The target is a bacterial SCP orthologue domain-containing protein from Rothia.

Target sequence: MSVRRRVSEADGAAAFAQVRQVFDTVLSGEKPLISAENRDDIEQSFARLPRSARATAVRYALEELATLAPGNSVEVRVPPYGVTQCIAGPRHTRGTPPSVVETNGFIWCALAAGALTWDDASASGLLTASGERSNLSRYFPLF

Starting minibinder: NNSEPPTPEEREMIAITVRLFLGHAERYRRGELSPAELRMLRRRMRDFERDFPEEAERYLRRVRELLQ

Here is the predicted structure of the unmutated complex.
Amino acid sequence: MSVRRRVSEADGAAAFAQVRQVFDTVLSGEKPLISAENRDDIEQSFARLPRSARATAVRYALEELATLAPGNSVEVRVPPYGVTQCIAGPRHTRGTPPSVVETNGFIWCALAAGALTWDDASASGLLTASGERSNLSRYFPLF
Amino acid sequence: NNSEPPTPEEREMIAITVRLFLGHAERYRRGELSPAELRMLRRRMRDFERDFPEEAERYLRRVRELLQ
């Protein structure tokens, strides 16, 4: 069953463009990446975006991942904005730990935009990924 | 505007989010939450309080108690 998209392309693209503008205003150079030194400042700028823009950008990226990698074996949680399932494979069954990725909206959008790599986020404790198939590094950046 | 009442879609995510926070706080009480996981939980709680201050006051009190 294909993933049902609830965020329109127009709304998603507009919201994510606002997120990109936040990153572009603070980051510079050939490979503008979020680091421990700049992360808090960029996160504060992201937090000043309207709630609807942050939520729409997060959901747009979640739906893109679910479209690229459809399935129900991994759950991606980005509270308080959204949750999706992705990746083909066996479903989580009762009595076993679920395969889960969890992070916040800022980190999720940074991964989606390519402003932060999966490996750096994981090594820095900015996301948690547990269970089989939960390393999603090959799908990022999403845009 | 961040002070606007939650939409119906946001209310669904609020319920899910509060359950996730409680689950992590219970893991904390059992010694099952790493320092990095605790930092991330606290960041998510601040995000939640910024966006839904009335709901945070109502629903996160228990979460905060468990994290003491």
């Amino acid at each position: 069953m294909s993933v049902r998209r609830r965020v329109s392309e127009a709304d998603g693209a507009a919201a994510f463009a606002q997120v990109r503008q936040v990153f572009d205003t603070v980051l510079s150079g050939e490979k503008p990446l979020i680091s421990a030194e700049n992360r808090d400042d960029i996160e504060q700028s992201f937090a000043r975006l309207p709630r609807s823009a942050r939520a729409t950008a997060v959901r747009y990226a979640l739906e893109e991942l679910a479209t690229l990698a459809p399935g129900n074996s991994v759950e991606v949680r980005v509270p308080p904005y959204g949750v999706t399932q992705c990746i083909a494979g066996p479903r989580h069954t009762r009595g076993t730990p679920p395969s889960v990725v969890e992070t916040n909206g800022f980190i999720w959008c940074a991964l989606a935009a390519g402003a932060l790599t999966w490996d750096d986020a994981s090594a820095s404790g900015l996301l948690t990924a547990s269970g089989e198939r939960s390393n999603l590094s090959r799908y990022f950046p999403l845009f | 505007n961040n002070s606007e009442p939650p939409t119906p879609e946001e209310r669904e995510m609020i319920a899910i989010t509060v359950r996730l926070f409680l689950g992590h706080a219970e893991r904390y009480r059992r010694g099952e939450l790493s320092p990095a996981e605790l930092r991330m939980l606290r960041r998510r709680m601040r995000d939640f309080e910024r966006d839904f201050p009335e709901e945070a006051e109502r629903y996160l009190r228990r979460v905060r108690e468990l994290l003491q």

All structures and binding outcomes here are computational predictions, and none has been measured.

## Step 1: M13->V

M13, in the binder's first helix, rests against the target's P80, Y81, G82 and V83. With valine in its place, the modelled interface deteriorates, so the starting sequence remains the best design so far.

V13 no longer reaches V83. Elsewhere, binder E9 loses its salt bridge to target R59 and binder L20 leaves target P79, although binder E12 pairs with target R6. The short, branched valine probably covers this patch less well than the long, flexible methionine.

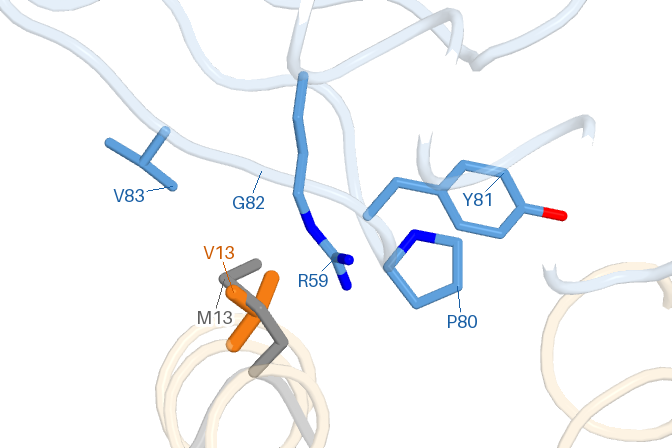
M13->V beside target R59 and P80 to V83, with the old side chain in gray, the new one in orange and target residues in blue. Dashes in these pictures mark polar contacts in a single prediction; the description keeps to bonds found in a majority of the models.

## Step 2: F48->V

This mutation replaces a phenylalanine in the second helix that lies against target P80. The modelled interface is about the same, and F48 is retained.

Valine still meets P80. Binder F21, M40 and D51 gain contact with target P79, T128 and Y81, respectively, while binder M13 loses P80 and L20 loses P79. These gains and losses may roughly cancel.

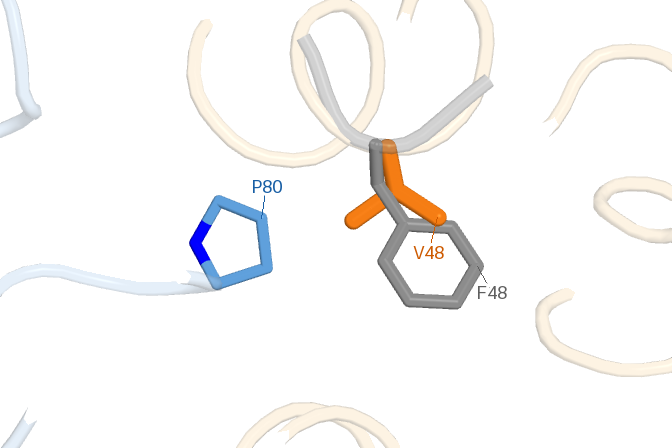
F48->V beside target P80.

## Step 3: D51->W

Binder D51, in the second helix, forms a salt bridge with target R54 and a hydrogen bond with Y81. It also lies against target R51, to which its backbone is hydrogen-bonded. Tryptophan here makes the modelled interface deteriorate sharply, and the mutation is discarded.

The variant has no reliably predicted binding position, so its contacts cannot be read. A bulky, neutral ring is likely a poor substitute for a small acid beside two arginines.

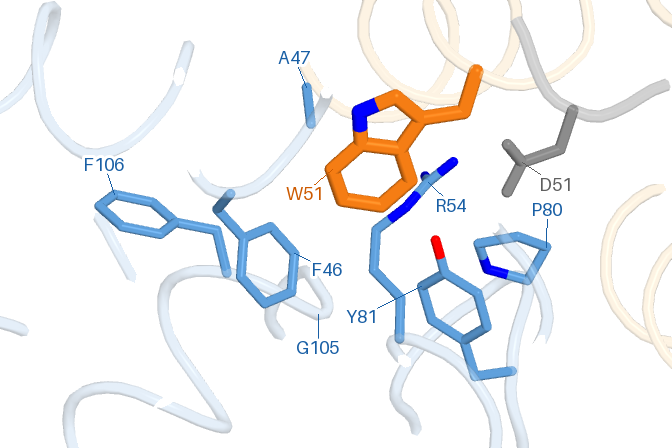
D51->W with target F46, A47, R54, P80, Y81, G105 and F106.

## Step 4: E10->R

E10->R reverses the charge of a first-helix residue that forms a salt bridge with target R51. The modelled interface deteriorates severely, and E10 stays.

Here too, the binder cannot be placed with confidence. The likely cause is that an attraction to R51 becomes a repulsion between positive charges.

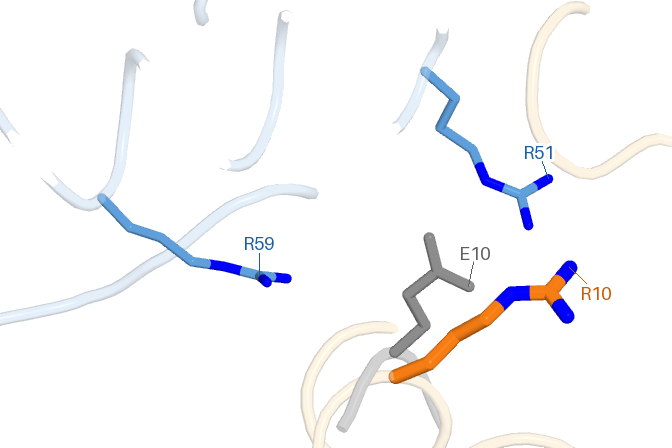
E10->R near target R51 and R59, with the variant overlaid on the earlier design's pose.

## Step 5: N2->Q

N2, in the binder's N-terminal loop, is hydrogen-bonded to the backbone of target R51. Lengthening it to glutamine leaves the modelled interface essentially unchanged, and the mutation is not kept.

Q2 bonds to the backbone of target A47 and L49, while its own backbone bonds to R51. Such bonds on a probably mobile tail may contribute little.

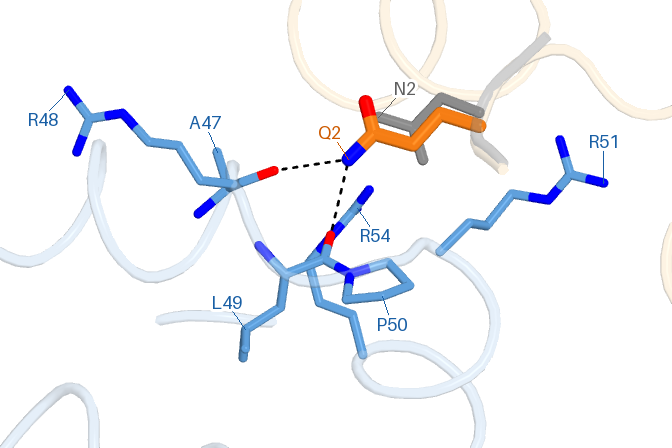
N2->Q with target A47 to R51 and R54.

## Step 6: E9->I

In the first helix, E9 lies against target R59 and forms a salt bridge with it. The modelled interface improves with isoleucine, and this variant becomes the best design so far.

I9 keeps the contact with R59 without the charge pairing. Binder E12 gains a salt bridge to target R6 and binder D51 settles against target Y81, while binder M13 loses P80. Arginine has a hydrocarbon stem as well as a charged tip, and covering that stem may be worth more here than an exposed salt bridge.

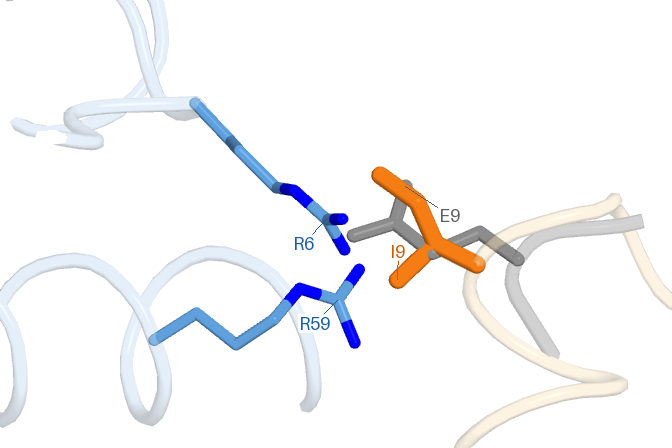
E9->I with target R6 and R59.

## Step 7: T17->S

T17 faces target P79 and P80 from the first helix, and serine removes its methyl group. Compared with the E9->I design, the modelled interface improves. The best design so far now carries both mutations.

S17 touches only P80. In the second helix, M40 gains contact with target N104 and D47 with P80, while in the tail N2 loses a hydrogen bond to target R54. A smaller side chain may let the helices sit more comfortably around the prolines.

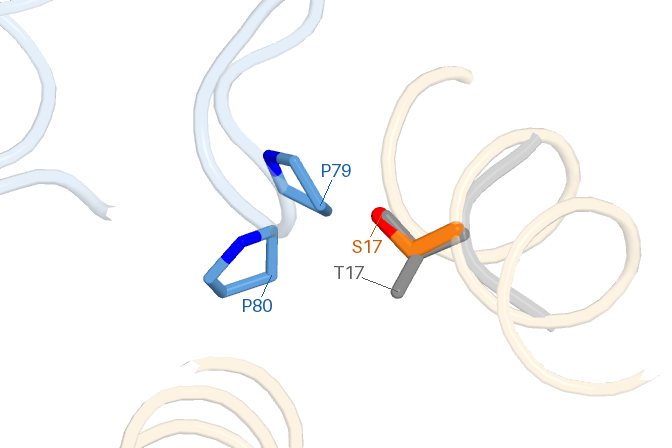
T17->S beside target P79 and P80.

## Step 8: R43->H

Binder R43, in the second helix, forms salt bridges with target D40 and E43. Exchanging it for histidine causes the modelled interface to deteriorate greatly, so arginine is kept.

H43 manages only a hydrogen bond to E43. Binder M40 loses target N104, and binder R44 gains a hydrogen bond to the backbone of target E102. Histidine is shorter and mostly uncharged at neutral pH, which probably leaves it ill suited to this acidic patch.

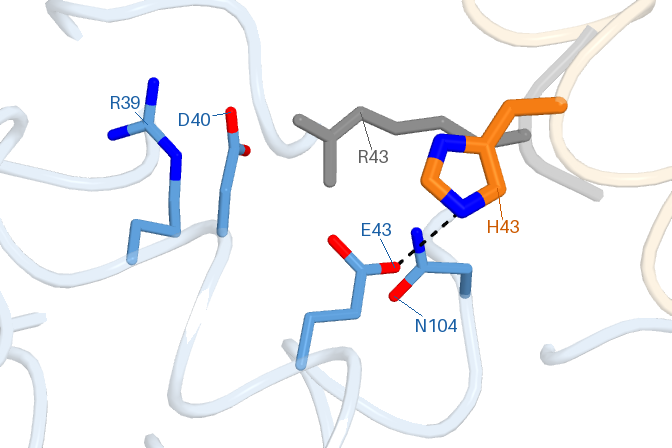
R43->H with target R39, D40, E43 and N104.

## Step 9: A15->M

A15 sits in the first helix and has no consistent contact with the target. Methionine makes no appreciable difference to the modelled interface and is not adopted.

M15 does not engage the target either, presumably because this position lies outside the binding face.

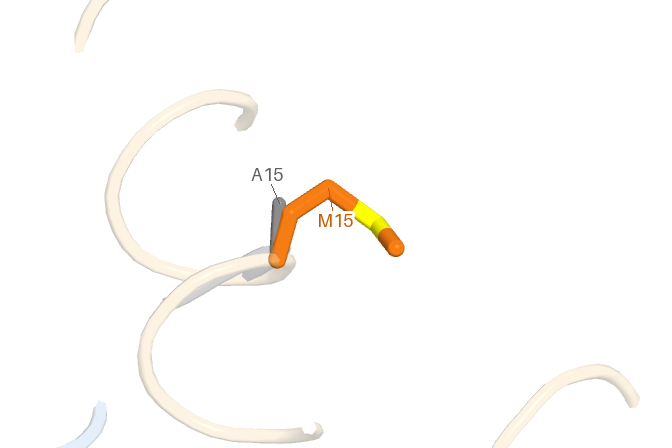
A15->M, with no target residue close enough to be drawn.

## Step 10: F48->L

Leucine now replaces binder F48, which still rests on target P80. The modelled interface deteriorates markedly, and the best design so far keeps phenylalanine.

L48 also touches P80, so the contacts do not explain the loss. Nor does size alone, since the smaller valine was tolerated in the starting design. Side-chain shape or the intervening mutations may matter.

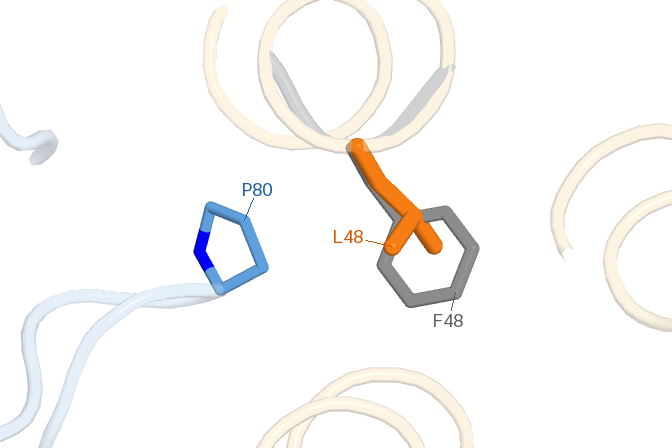
F48->L beside target P80.

## Step 11: E12->L

E12, in the first helix, forms a salt bridge with target R6. With leucine there, the modelled interface holds roughly steady, and the mutation is not carried forward.

L12 has no lasting target contact, but neighbouring binder M13 gains P80 and V83. Either the salt bridge contributes little or the added packing offsets its loss.

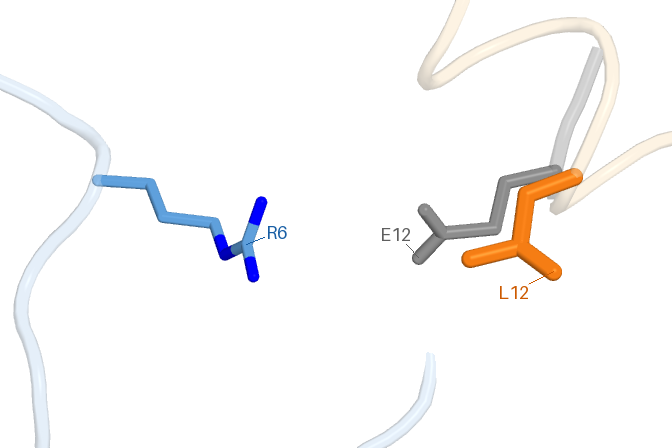
E12->L near target R6.

## Step 12: D51->L

D51->L puts a hydrocarbon side chain in place of the binder aspartate that pairs with target R54 and both touches and hydrogen-bonds to target R51 and Y81. A large deterioration of the modelled interface follows, and D51 stays.

As with tryptophan, no dependable binding arrangement emerges. Leucine is much closer to aspartate in size, which suggests that losing the charge and hydrogen bonding matters more than added bulk.

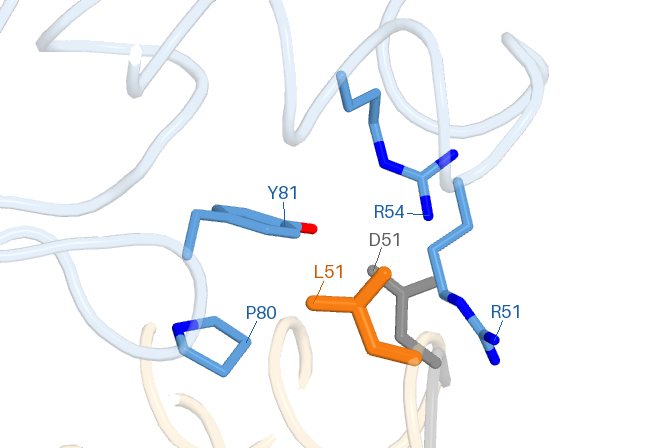
D51->L with target R51, R54, P80 and Y81, the variant overlaid on the earlier design's pose.

## Step 13: N2->S

In the best design so far, N2 is hydrogen-bonded through its backbone to target R51. Shortening it to serine leaves the modelled interface much as it was, so asparagine remains.

S2 only grazes R51, and binder M13 gains contact with target V83. The tail's hydrogen bond appears dispensable.

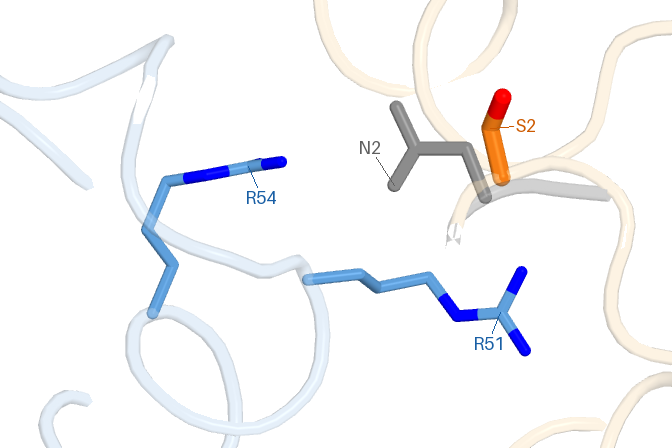
N2->S near target R51 and R54.

## Step 14: N2->M

The same binder asparagine, with its backbone bond to target R51, is changed to nonpolar methionine. The modelled interface neither improves nor deteriorates noticeably, and the mutation is set aside.

M2 makes only marginal contact with R51, and M13 again reaches target V83. Position 2 seems largely indifferent to side-chain length and polarity.

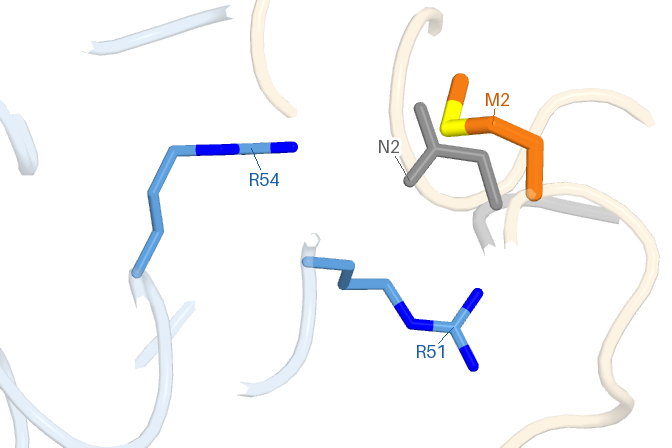
N2->M near target R51 and R54.

## Step 15: R44->A

Binder R44, in the second helix, lies against target P79, E102, T103 and N104 and forms a salt bridge with E102. When it is cut back to alanine, the modelled interface improves. R44->A joins E9->I and T17->S in the best design so far.

A44 merely brushes P79, P80 and N104. Binder M40 now meets target E102 and trades its packing against N104 for a hydrogen bond from its own backbone to that residue, while M13 gains V83. The arginine may have crowded this region, so that removing it allows a better fit despite the lost salt bridge.

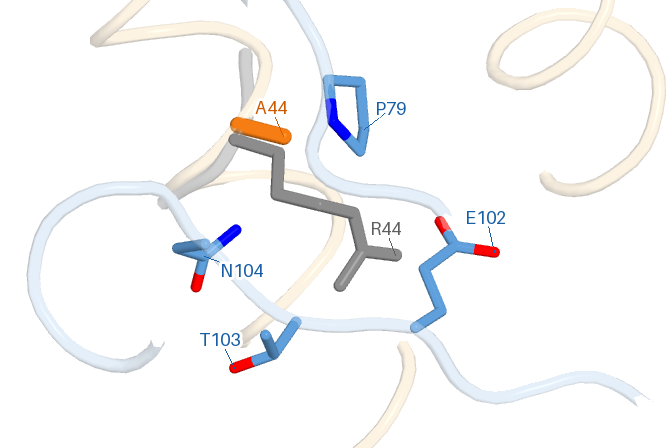
R44->A with target P79, E102, T103 and N104.

## Step 16: N2->S

Serine is tried at position 2 in the design that now contains A44, where the N2 backbone still bonds to target R51. There is no clear change in the modelled interface, and N2 is retained.

S2 hardly contacts R51, and binder R43 loses a contact with target N104. The result fits the other mutations at this position, whose side chain appears to matter little.

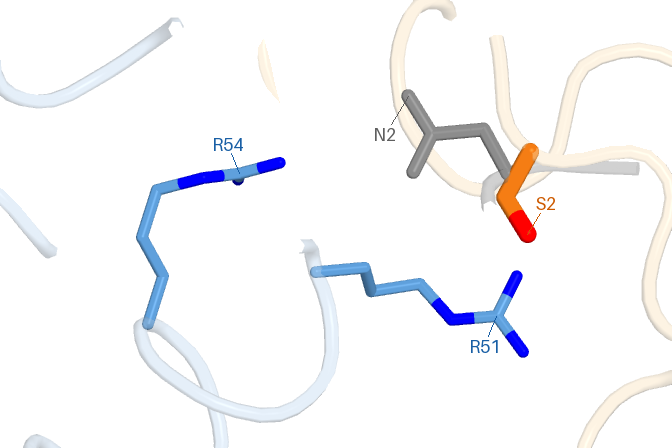
N2->S with target R51 and R54.

## Step 17: S17->A

S17->A removes the hydroxyl from the binder serine that rests against target P80. The modelled interface stays about level, and serine is kept.

A17 preserves the P80 contact, although binder M40 loses its backbone bond to target N104 and binder R43 no longer touches that residue. Since alanine does about as well, serine's advantage over threonine probably comes from being small and unbranched rather than from its hydroxyl.

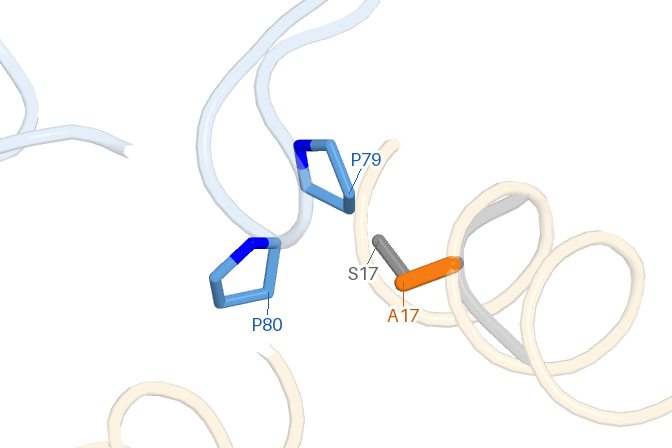
S17->A beside target P79 and P80.

## Final design

The best design overall carries E9->I, T17->S and R44->A. Its modelled interface is greatly improved over the start and is predicted with confidence.

Final sequence: NNSEPPTPIEREMIAISVRLFLGHAERYRRGELSPAELRMLRRAMRDFERDFPEEAERYLRRVRELLQ

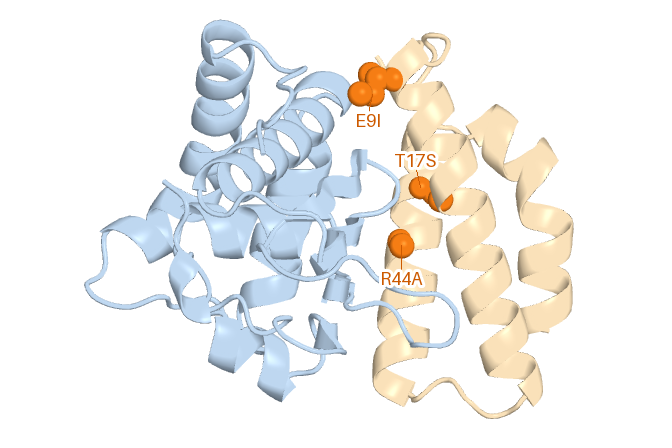
The final complex, with the target in pale blue, the binder in pale orange and the side chains that differ from the start as orange spheres.

## What the target wants from a binder

The predictions favor a largely nonpolar surface over the target's P79 to V83 segment, supplied by binder M13, L20, F21, F48 and F52. Methionine suits position 13 better than valine. At position 48, phenylalanine is the safer choice: valine is tolerated in the starting design, but leucine is strongly disfavored in a later one.

Around this surface, the predictions favor specific charge pairs: binder E10 with target R51, binder D51 with target R54, and binder R43 with target E43. Reversing the charge at 10, placing a hydrophobic residue at 51 or using histidine at 43 should be avoided. Binder H24 and M40 also engage the target around E102, but neither was mutated.

Not every salt bridge is worth keeping. The modelled interface is better with nonpolar isoleucine at position 9, against target R6 and R59, and with alanine at position 44. Position 17 likewise favors a small residue, serine or alanine, next to target P80. Binder positions 2, 12 and 15 tolerate the mutations tried, with no predicted gain.